The target is a DUF5615 domain-containing protein from an unclassified Nitrospira.

Target sequence: MKFLLDAHLPRRLCTLLSERGHDAVHTLNLPTRNRTKDSVISQISVLEERVVVSKDSDFVYSHVLQGRPWKLLLIKTGNISAQDLIDLLGRHLSTIERVLQTHTLVEVDRSSVRPVI

Starting binder sequence: NKEAEEALRYFKEMLEKAKKSTDPKEAKKFLIKAIIGLIIAQAELSKKEFNKNKDEYIKEIVDVMKLYGSDEEVKEIEKKLYRLFGIEPKQ

Folding the sequences together gives this model.
Amino acid sequence: MKFLLDAHLPRRLCTLLSERGHDAVHTLNLPTRNRTKDSVISQISVLEERVVVSKDSDFVYSHVLQGRPWKLLLIKTGNISAQDLIDLLGRHLSTIERVLQTHTLVEVDRSSVRPVI
Amino acid sequence: NKEAEEALRYFKEMLEKAKKSTDPKEAKKFLIKAIIGLIIAQAELSKKEFNKNKDEYIKEIVDVMKLYGSDEEVKEIEKKLYRLFGIEPKQ
Repeated sequence: MKFLLDAHLPRRLCTLLSERGHDAVHTLNLPTRNRTKDSVISQISVLEERVVVSKDSDFVYSHVLQGRPWKLLLIKTGNISAQDLIDLLGRHLSTIERVLQTHTLVEVDRSSVRPVI
Repeated sequence: NKEAEEALRYFKEMLEKAKKSTDPKEAKKFLIKAIIGLIIAQAELSKKEFNKNKDEYIKEIVDVMKLYGSDEEVKEIEKKLYRLFGIEPKQ
């Protein structure tokens, strides 16, 4: 599965995804790095069919109204250490992958994976 | 503006790298990067400024894709580019 990670997420999360056989790109690896606009992230998502991973719920509105990003994994954990986030996603990755086959908006909090759309 | 100029330069650079590639898989990777440069340029330019040249930008990408892709792949990328940049495809 292909992913595009928001600039605020730990780079080590890309490493986890790659070790599990996924194609993960971090926004900091894009030409405009941390200045990359959300609209650009959303368009790259559509172009390459990459699930956007972000804590920013603003992507929900554009996903619902415009179909951009192509798919969204929304992190709703509140404040969480990079290591705890990596462990959380690592535990749920198989479930997240399965749910994203049939849903375009998926939320993850500290206890659950919730398909939304 | 400076951001738009940098993005268009990146677009041109990635197109040149695609043309010079001897491996179709590498060429296609450079083409995707070129399209990303164009997405960034669109975000930084006015609608009028971007639209002035968008058909030419799309043609440049399609022409390079023709060097490496099947006829079906070329048709699919052309459709995707028009959808992505908000243009009706020419018939």

All structures and all changes in binding described here were predicted by computation, and none was checked by experiment.

## Design 1

Scoring E3→I + I40→V suggested essentially unchanged binding to the target. On the binder's first helix, E3 had formed a salt bridge with target R35, whereas isoleucine only grazed R35 and T32. On the second helix, I40 had rested against target P31, T32 and V40, and the shorter valine hardly reached the last two. Binder Y10 also lost touch with P31. The thinner contacts don't explain the even result, and we kept the starting design.

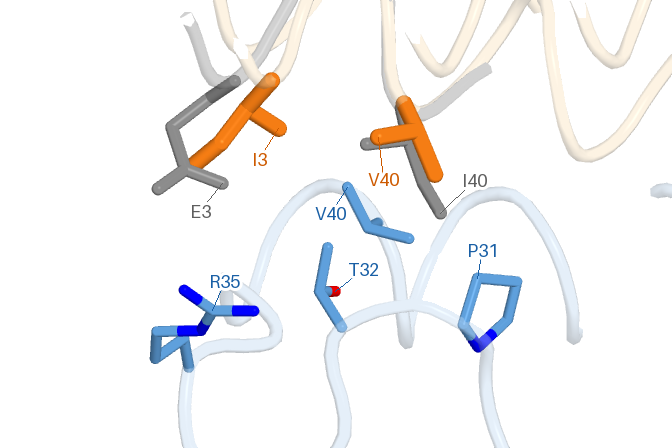
E3→I and I40→V beside target P31, T32, R35 and V40, with old side chains in gray, new ones in orange and target residues in blue. In every panel, a dashed line is a polar contact in that particular model; the text goes by what most predictions agree on, which may be fewer bonds.

## Design 2

The predicted verdict on Y10→M + I39→N was greatly reduced binding. Binder Y10 had lain against target P31, and binder I39 against target V40 and Q43. The variant could not be placed reliably on the target, so its contacts were unknown. Losing an aromatic ring and putting a polar amide against a valine could each have weakened the hydrophobic contact.

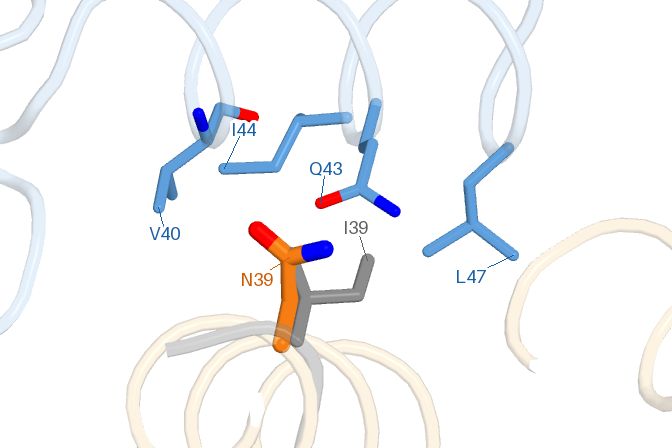
I39→N, overlaid on the earlier design's pose, near target V40, Q43, I44 and L47.

## Design 3

For I39→W + E44→D + K80→R + L84→I, we computed far weaker binding, again without a trustworthy pose. Binder E44 had paired with target K37. On the fourth helix, K80 and L84 had both leaned on target L47. Three of these swaps look conservative, but they alter reach or branching, while tryptophan adds considerable bulk at 39. Any of them might have spoiled the fit.

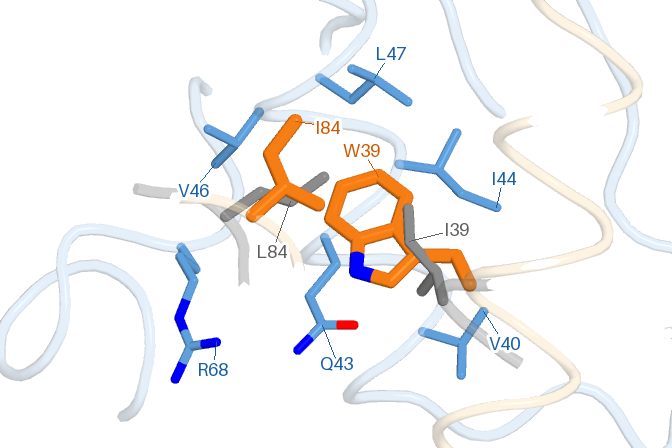
I39→W and L84→I among target V40, Q43, I44, V46, L47 and R68.

## Design 4

With E3→Q + I40→V + E44→R + K80→R in place, predicted binding fell sharply, and no convincing complex emerged. Binder E3 and E44 had formed salt bridges with target R35 and K37. Glutamine removed one negative charge and arginine reversed the other. Since design 1 had tolerated both a neutral residue at 3 and valine at 40, suspicion fell more on positions 44 and 80.

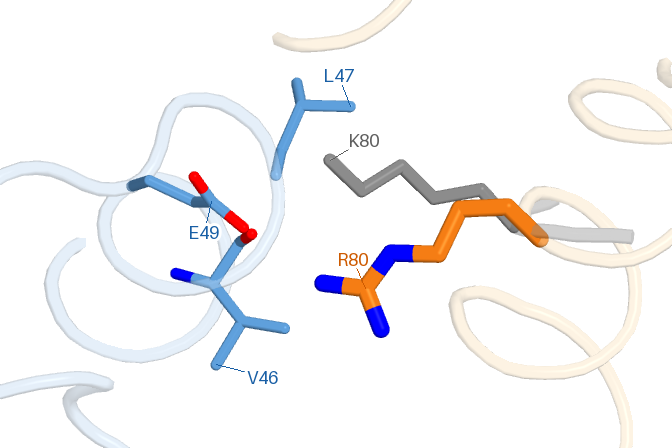
K80→R, superimposed on the earlier design's pose, beside target V46, L47 and E49.

## Design 5

I35→V + I36→Y + I40→W + K80→D was predicted to be strongly unfavorable for binding. The three binder isoleucines had formed a hydrophobic strip, with I35 on target L47, I36 on I44, and I40 on P31, T32 and V40. The variant's position was uncertain, but two large rings may have crowded that strip. Aspartate also could not have reproduced the hydrogen bond from binder K80 to the backbone of target L47.

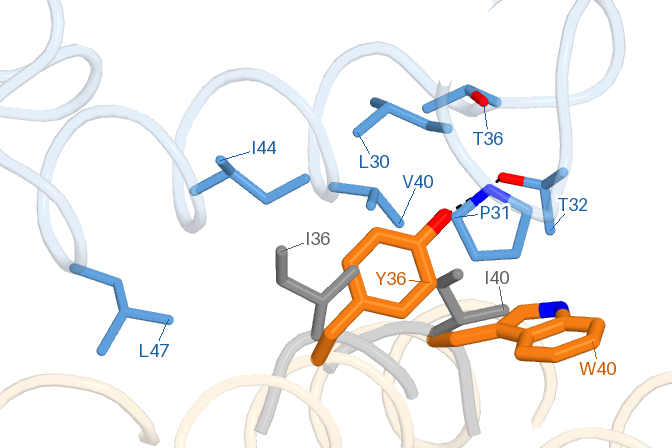
I36→Y and I40→W near target P31, T32, V40, I44 and L47.

## Design 6

Scoring I36→T + E44→Q suggested much poorer binding, with no dependable pose. Threonine branches like isoleucine, but it offered a smaller, more polar surface to target I44. Glutamine kept the length of binder E44 without the charge that had attracted target K37. Either loss could have mattered, and the starting design remained the best so far.

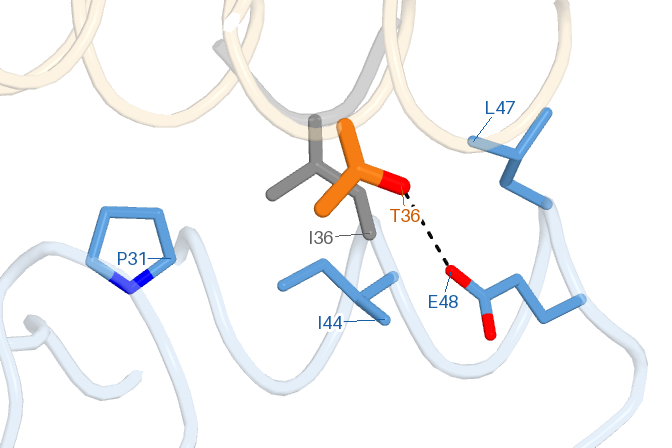
I36→T near target P31, I44, L47 and E48.

## Design 7

The predicted verdict on E6→I was greatly improved binding. The binder's glutamate had made no lasting contact, while isoleucine settled against P31 in a target loop. Binder E3 also gained packing on target T32. Elsewhere, binder K80 lost its hold on target L47, and binder L84 lost its backbone hydrogen bond to target Q43.

This was a single mutation, so we could give it the credit. A proline ring presents a nonpolar surface, and covering it with a hydrophobic side chain probably outweighed those losses. This became the best design so far.

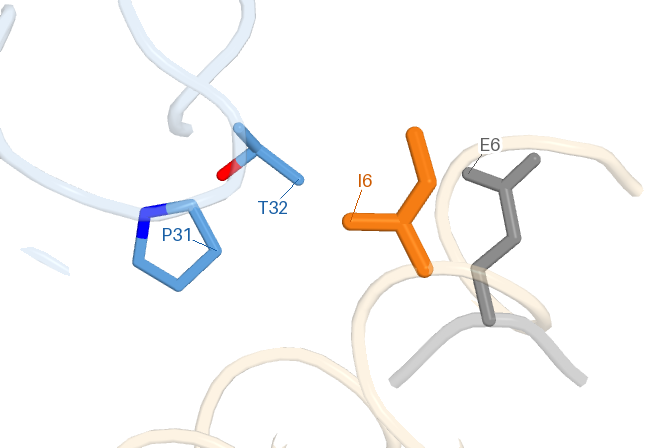
E6→I beside target P31 and T32.

## Design 8

For K59→R + V62→M, we computed tighter binding. Both positions lay on the binder's third helix, and neither touched the target steadily before or after. Yet binder I32 gained packing on target L47, K80 regained its hydrogen bond to that residue's backbone, and binder R83 came to rest on target V46. Perhaps the mutations adjusted how the binder's helices sat together, though direct contacts offered no explanation. We carried both forward.

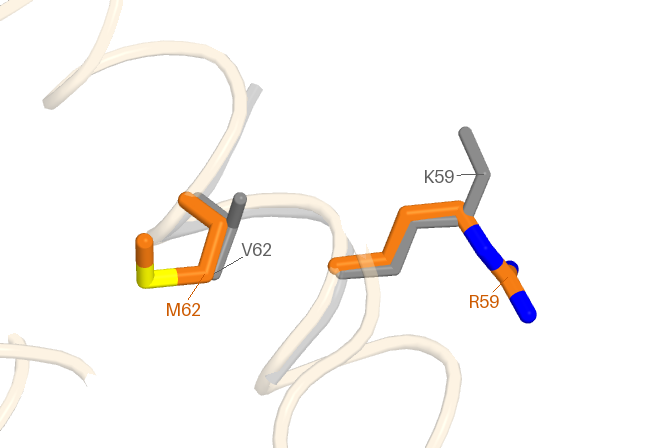
K59→R and V62→M, with no target residue close enough to draw.

## Design 9

With E3→F + I40→L + K80→M + R83→Y in place, predicted binding fell steeply. Locally, the new side chains looked comfortable. Binder F3 lay on target T32 and R35, L40 on P31, T32 and V40, and M80 on V46 and L47. Binder Y83 packed against target V46 and R68 and hydrogen-bonded to R68 and the Q66 backbone.

However, the salt bridges from binder positions 3 and 44 disappeared, as did the hydrogen bond from K80 and the packing of L84 on target L47. The new contacts apparently could not make up for what was displaced.

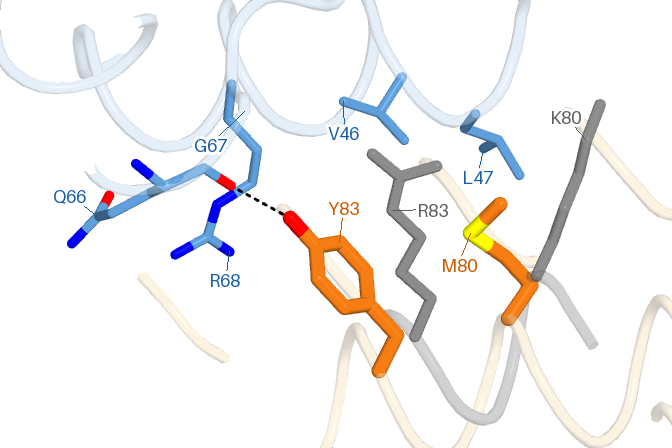
R83→Y and K80→M beside target V46, L47, Q66, G67 and R68.

## Design 10

I32→S + I77→F was predicted to be highly unfavorable for binding. Binder I32 had covered target L47 and E48, but serine only brushed E48. Binder I77 had just reached L47, and phenylalanine made no lasting contact. Binder K80, R83 and L84 each lost a contact too, suggesting that the fourth helix had loosened along with the packing around target L47.

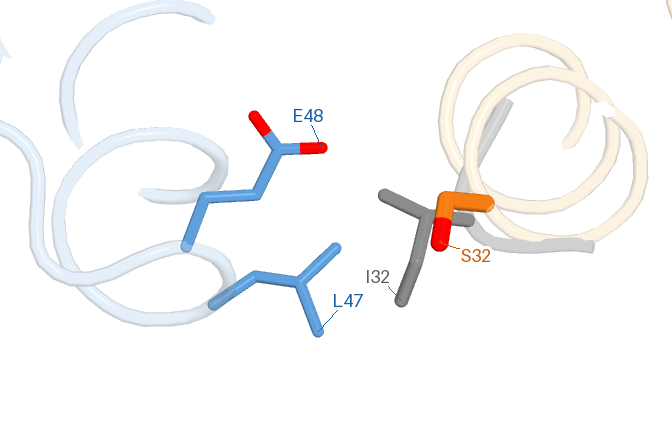
I32→S next to target L47 and E48.

## Design 11

Scoring I6→A + I39→Q + E44→Q + L84→N suggested far poorer binding, and the binder could not be positioned with confidence. Alanine trimmed back the side chain that had covered target P31. Polar amides replaced binder I39 and L84, which had both packed on target Q43 and L47, and the charge facing target K37 was gone. With so much removed at once, we could not single out a cause.

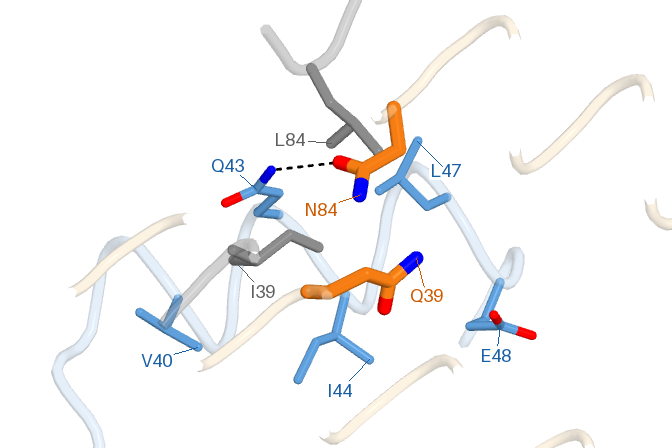
I39→Q and L84→N near target V40, Q43, I44, L47 and E48.

## Design 12

The predicted verdict on E3→L + I32→S was reduced binding. Binder L3 kept the packing on target T32 and R35 but gave up the salt bridge. Binder S32 hydrogen-bonded to target E48, in place of packing on L47 and E48. Serine at 32 had now appeared in two weaker designs, hinting that a polar contact was a poor trade for nonpolar coverage here.

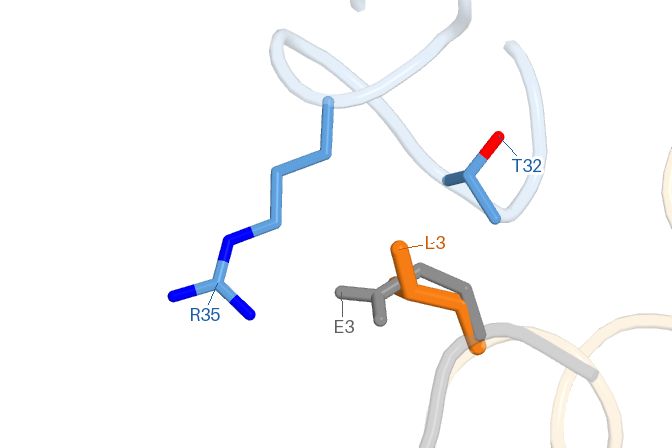
E3→L beside target T32 and R35.

## Design 13

For E3→L + A27→G + I39→L + Y57→W, we computed tighter binding. Binder L3 again lay on target T32 and R35. At binder position 39, leucine shifted the packing from target V40, Q43 and L47 to Q43 and I44. Positions 27 and 57 had no steady target contact in either form. Binder I40 picked up target T32 and L84 picked up V46, while binder E44 lost its packing on target K37 but kept the salt bridge.

Leucine may have seated the second helix better, but no mutation was isolated. All four went into the new best design so far.

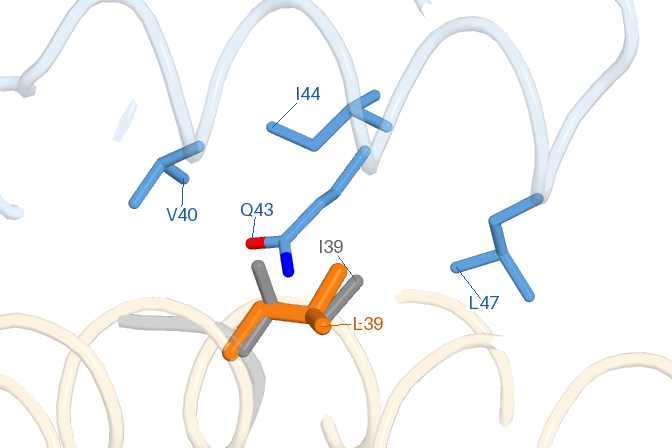
I39→L among target V40, Q43, I44 and L47.

## Design 14

With I36→E + Q42→D + I77→L + K80→D in place, predicted binding dropped heavily, and the pose was unreliable. Binder Q42 and I77 had made only glancing contacts. Binder I36, though, had packed on target I44, and K80 had by now added a salt bridge with target E49. An acid against that isoleucine and another facing that glutamate were the likeliest problems.

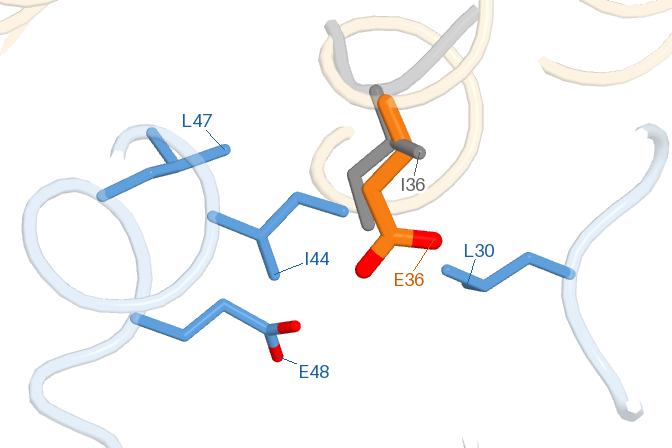
I36→E, laid onto the earlier design's pose, near target L30, I44, L47 and E48.

## Design 15

R83→A was predicted to be roughly neutral for binding. The binder's arginine had packed on target V46 and hydrogen-bonded to the backbone of G67. Alanine lost both contacts, but its own backbone hydrogen-bonded to target R68. The long side chain seemed dispensable, although without a gain we kept it.

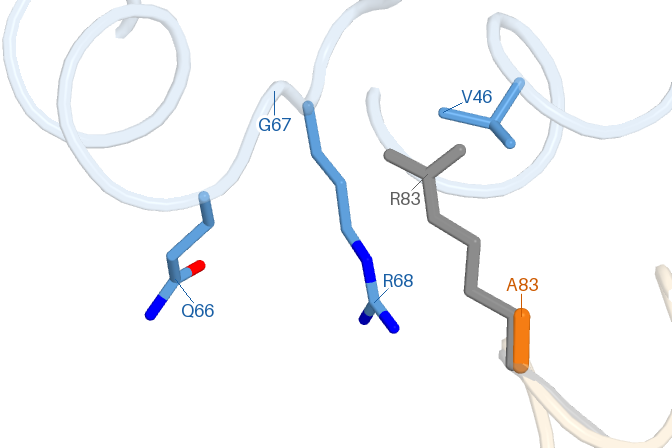
R83→A beside target V46, Q66, G67 and R68.

## Design 16

Scoring L3→G + A43→D suggested poorer binding. Glycine left target T32 and R35 almost untouched. Binder A43 had hydrogen-bonded to target K37 through its backbone, whereas aspartate packed on K37 and V40 and formed a salt bridge with K37. Binder E44, in turn, switched from K37 to R35. The added acid thus took over an existing partner, which may not have repaid the lost packing or glycine's tendency to destabilize a helix.

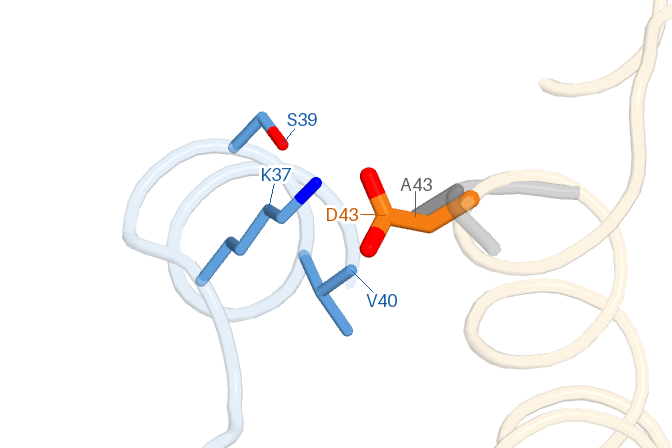
A43→D near target K37, S39 and V40.

## Design 17

The predicted verdict on E72→A was essentially unchanged binding. This position on the binder's fourth helix made no steady target contact as either residue, which fit the result. We left the glutamate in place.

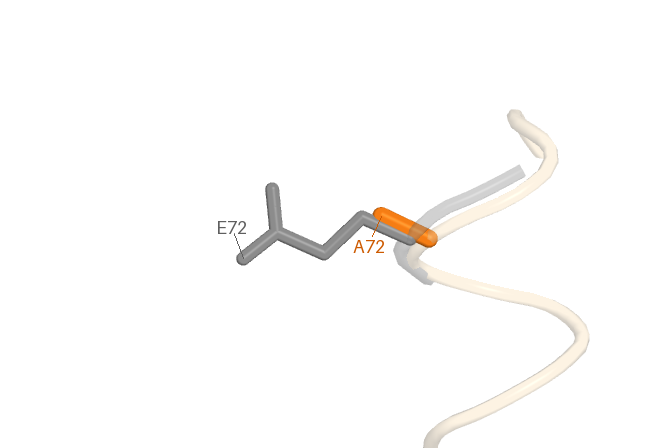
E72→A, with no target residue near enough to be shown.

## What the predictions favored

The best overall was design 13, which carried E3→L + E6→I + A27→G + I39→L + Y57→W + K59→R + V62→M. It had a confidently modelled interface and far stronger predicted binding than the start.

Final binder sequence: NKLAEIALRYFKEMLEKAKKSTDPKEGKKFLIKAIIGLLIAQAELSKKEFNKNKDEWIREIMDVMKLYGSDEEVKEIEKKLYRLFGIEPKQ

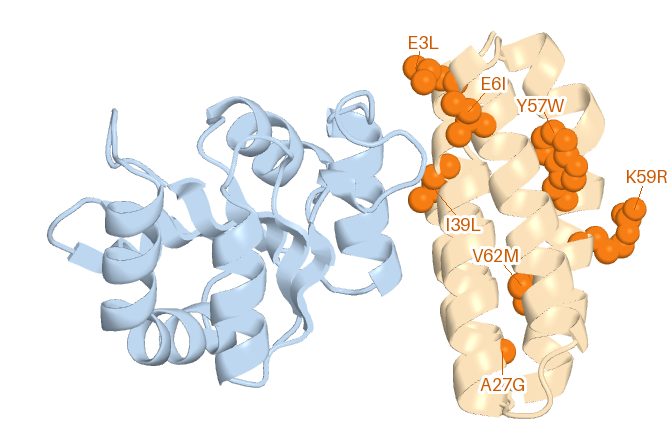
The whole final complex, with the target in pale blue, the binder in pale orange and the side chains that differ from the start as orange spheres.

So what did this target want? The predictions favored nonpolar coverage of its P31 and T32 loop, supplied by binder L3, I6, Y10 and I40. Isoleucine at 6 was the one improvement traced to a single mutation. They also favored medium-sized aliphatic side chains at binder positions 32, 35, 36, 39 and 84, against the target helix bearing Q43, I44, V46 and L47.

Around that core, the favored designs kept glutamate at binder position 44 for target K37, alanine beside it at 43, and lysine at 80 for target E49 and the L47 backbone. The salt bridge from position 3 and the arginine at 83 appeared optional.

The predictions argued against polar residues or bulky rings in the second helix's hydrophobic strip, and against replacing binder E44 or K80. Those warnings came from combined mutations, so they applied more firmly to the pattern than to any one swap. Above all, they favored covering more of the target's nonpolar surface while preserving the packing and charge pairing in that core and around it.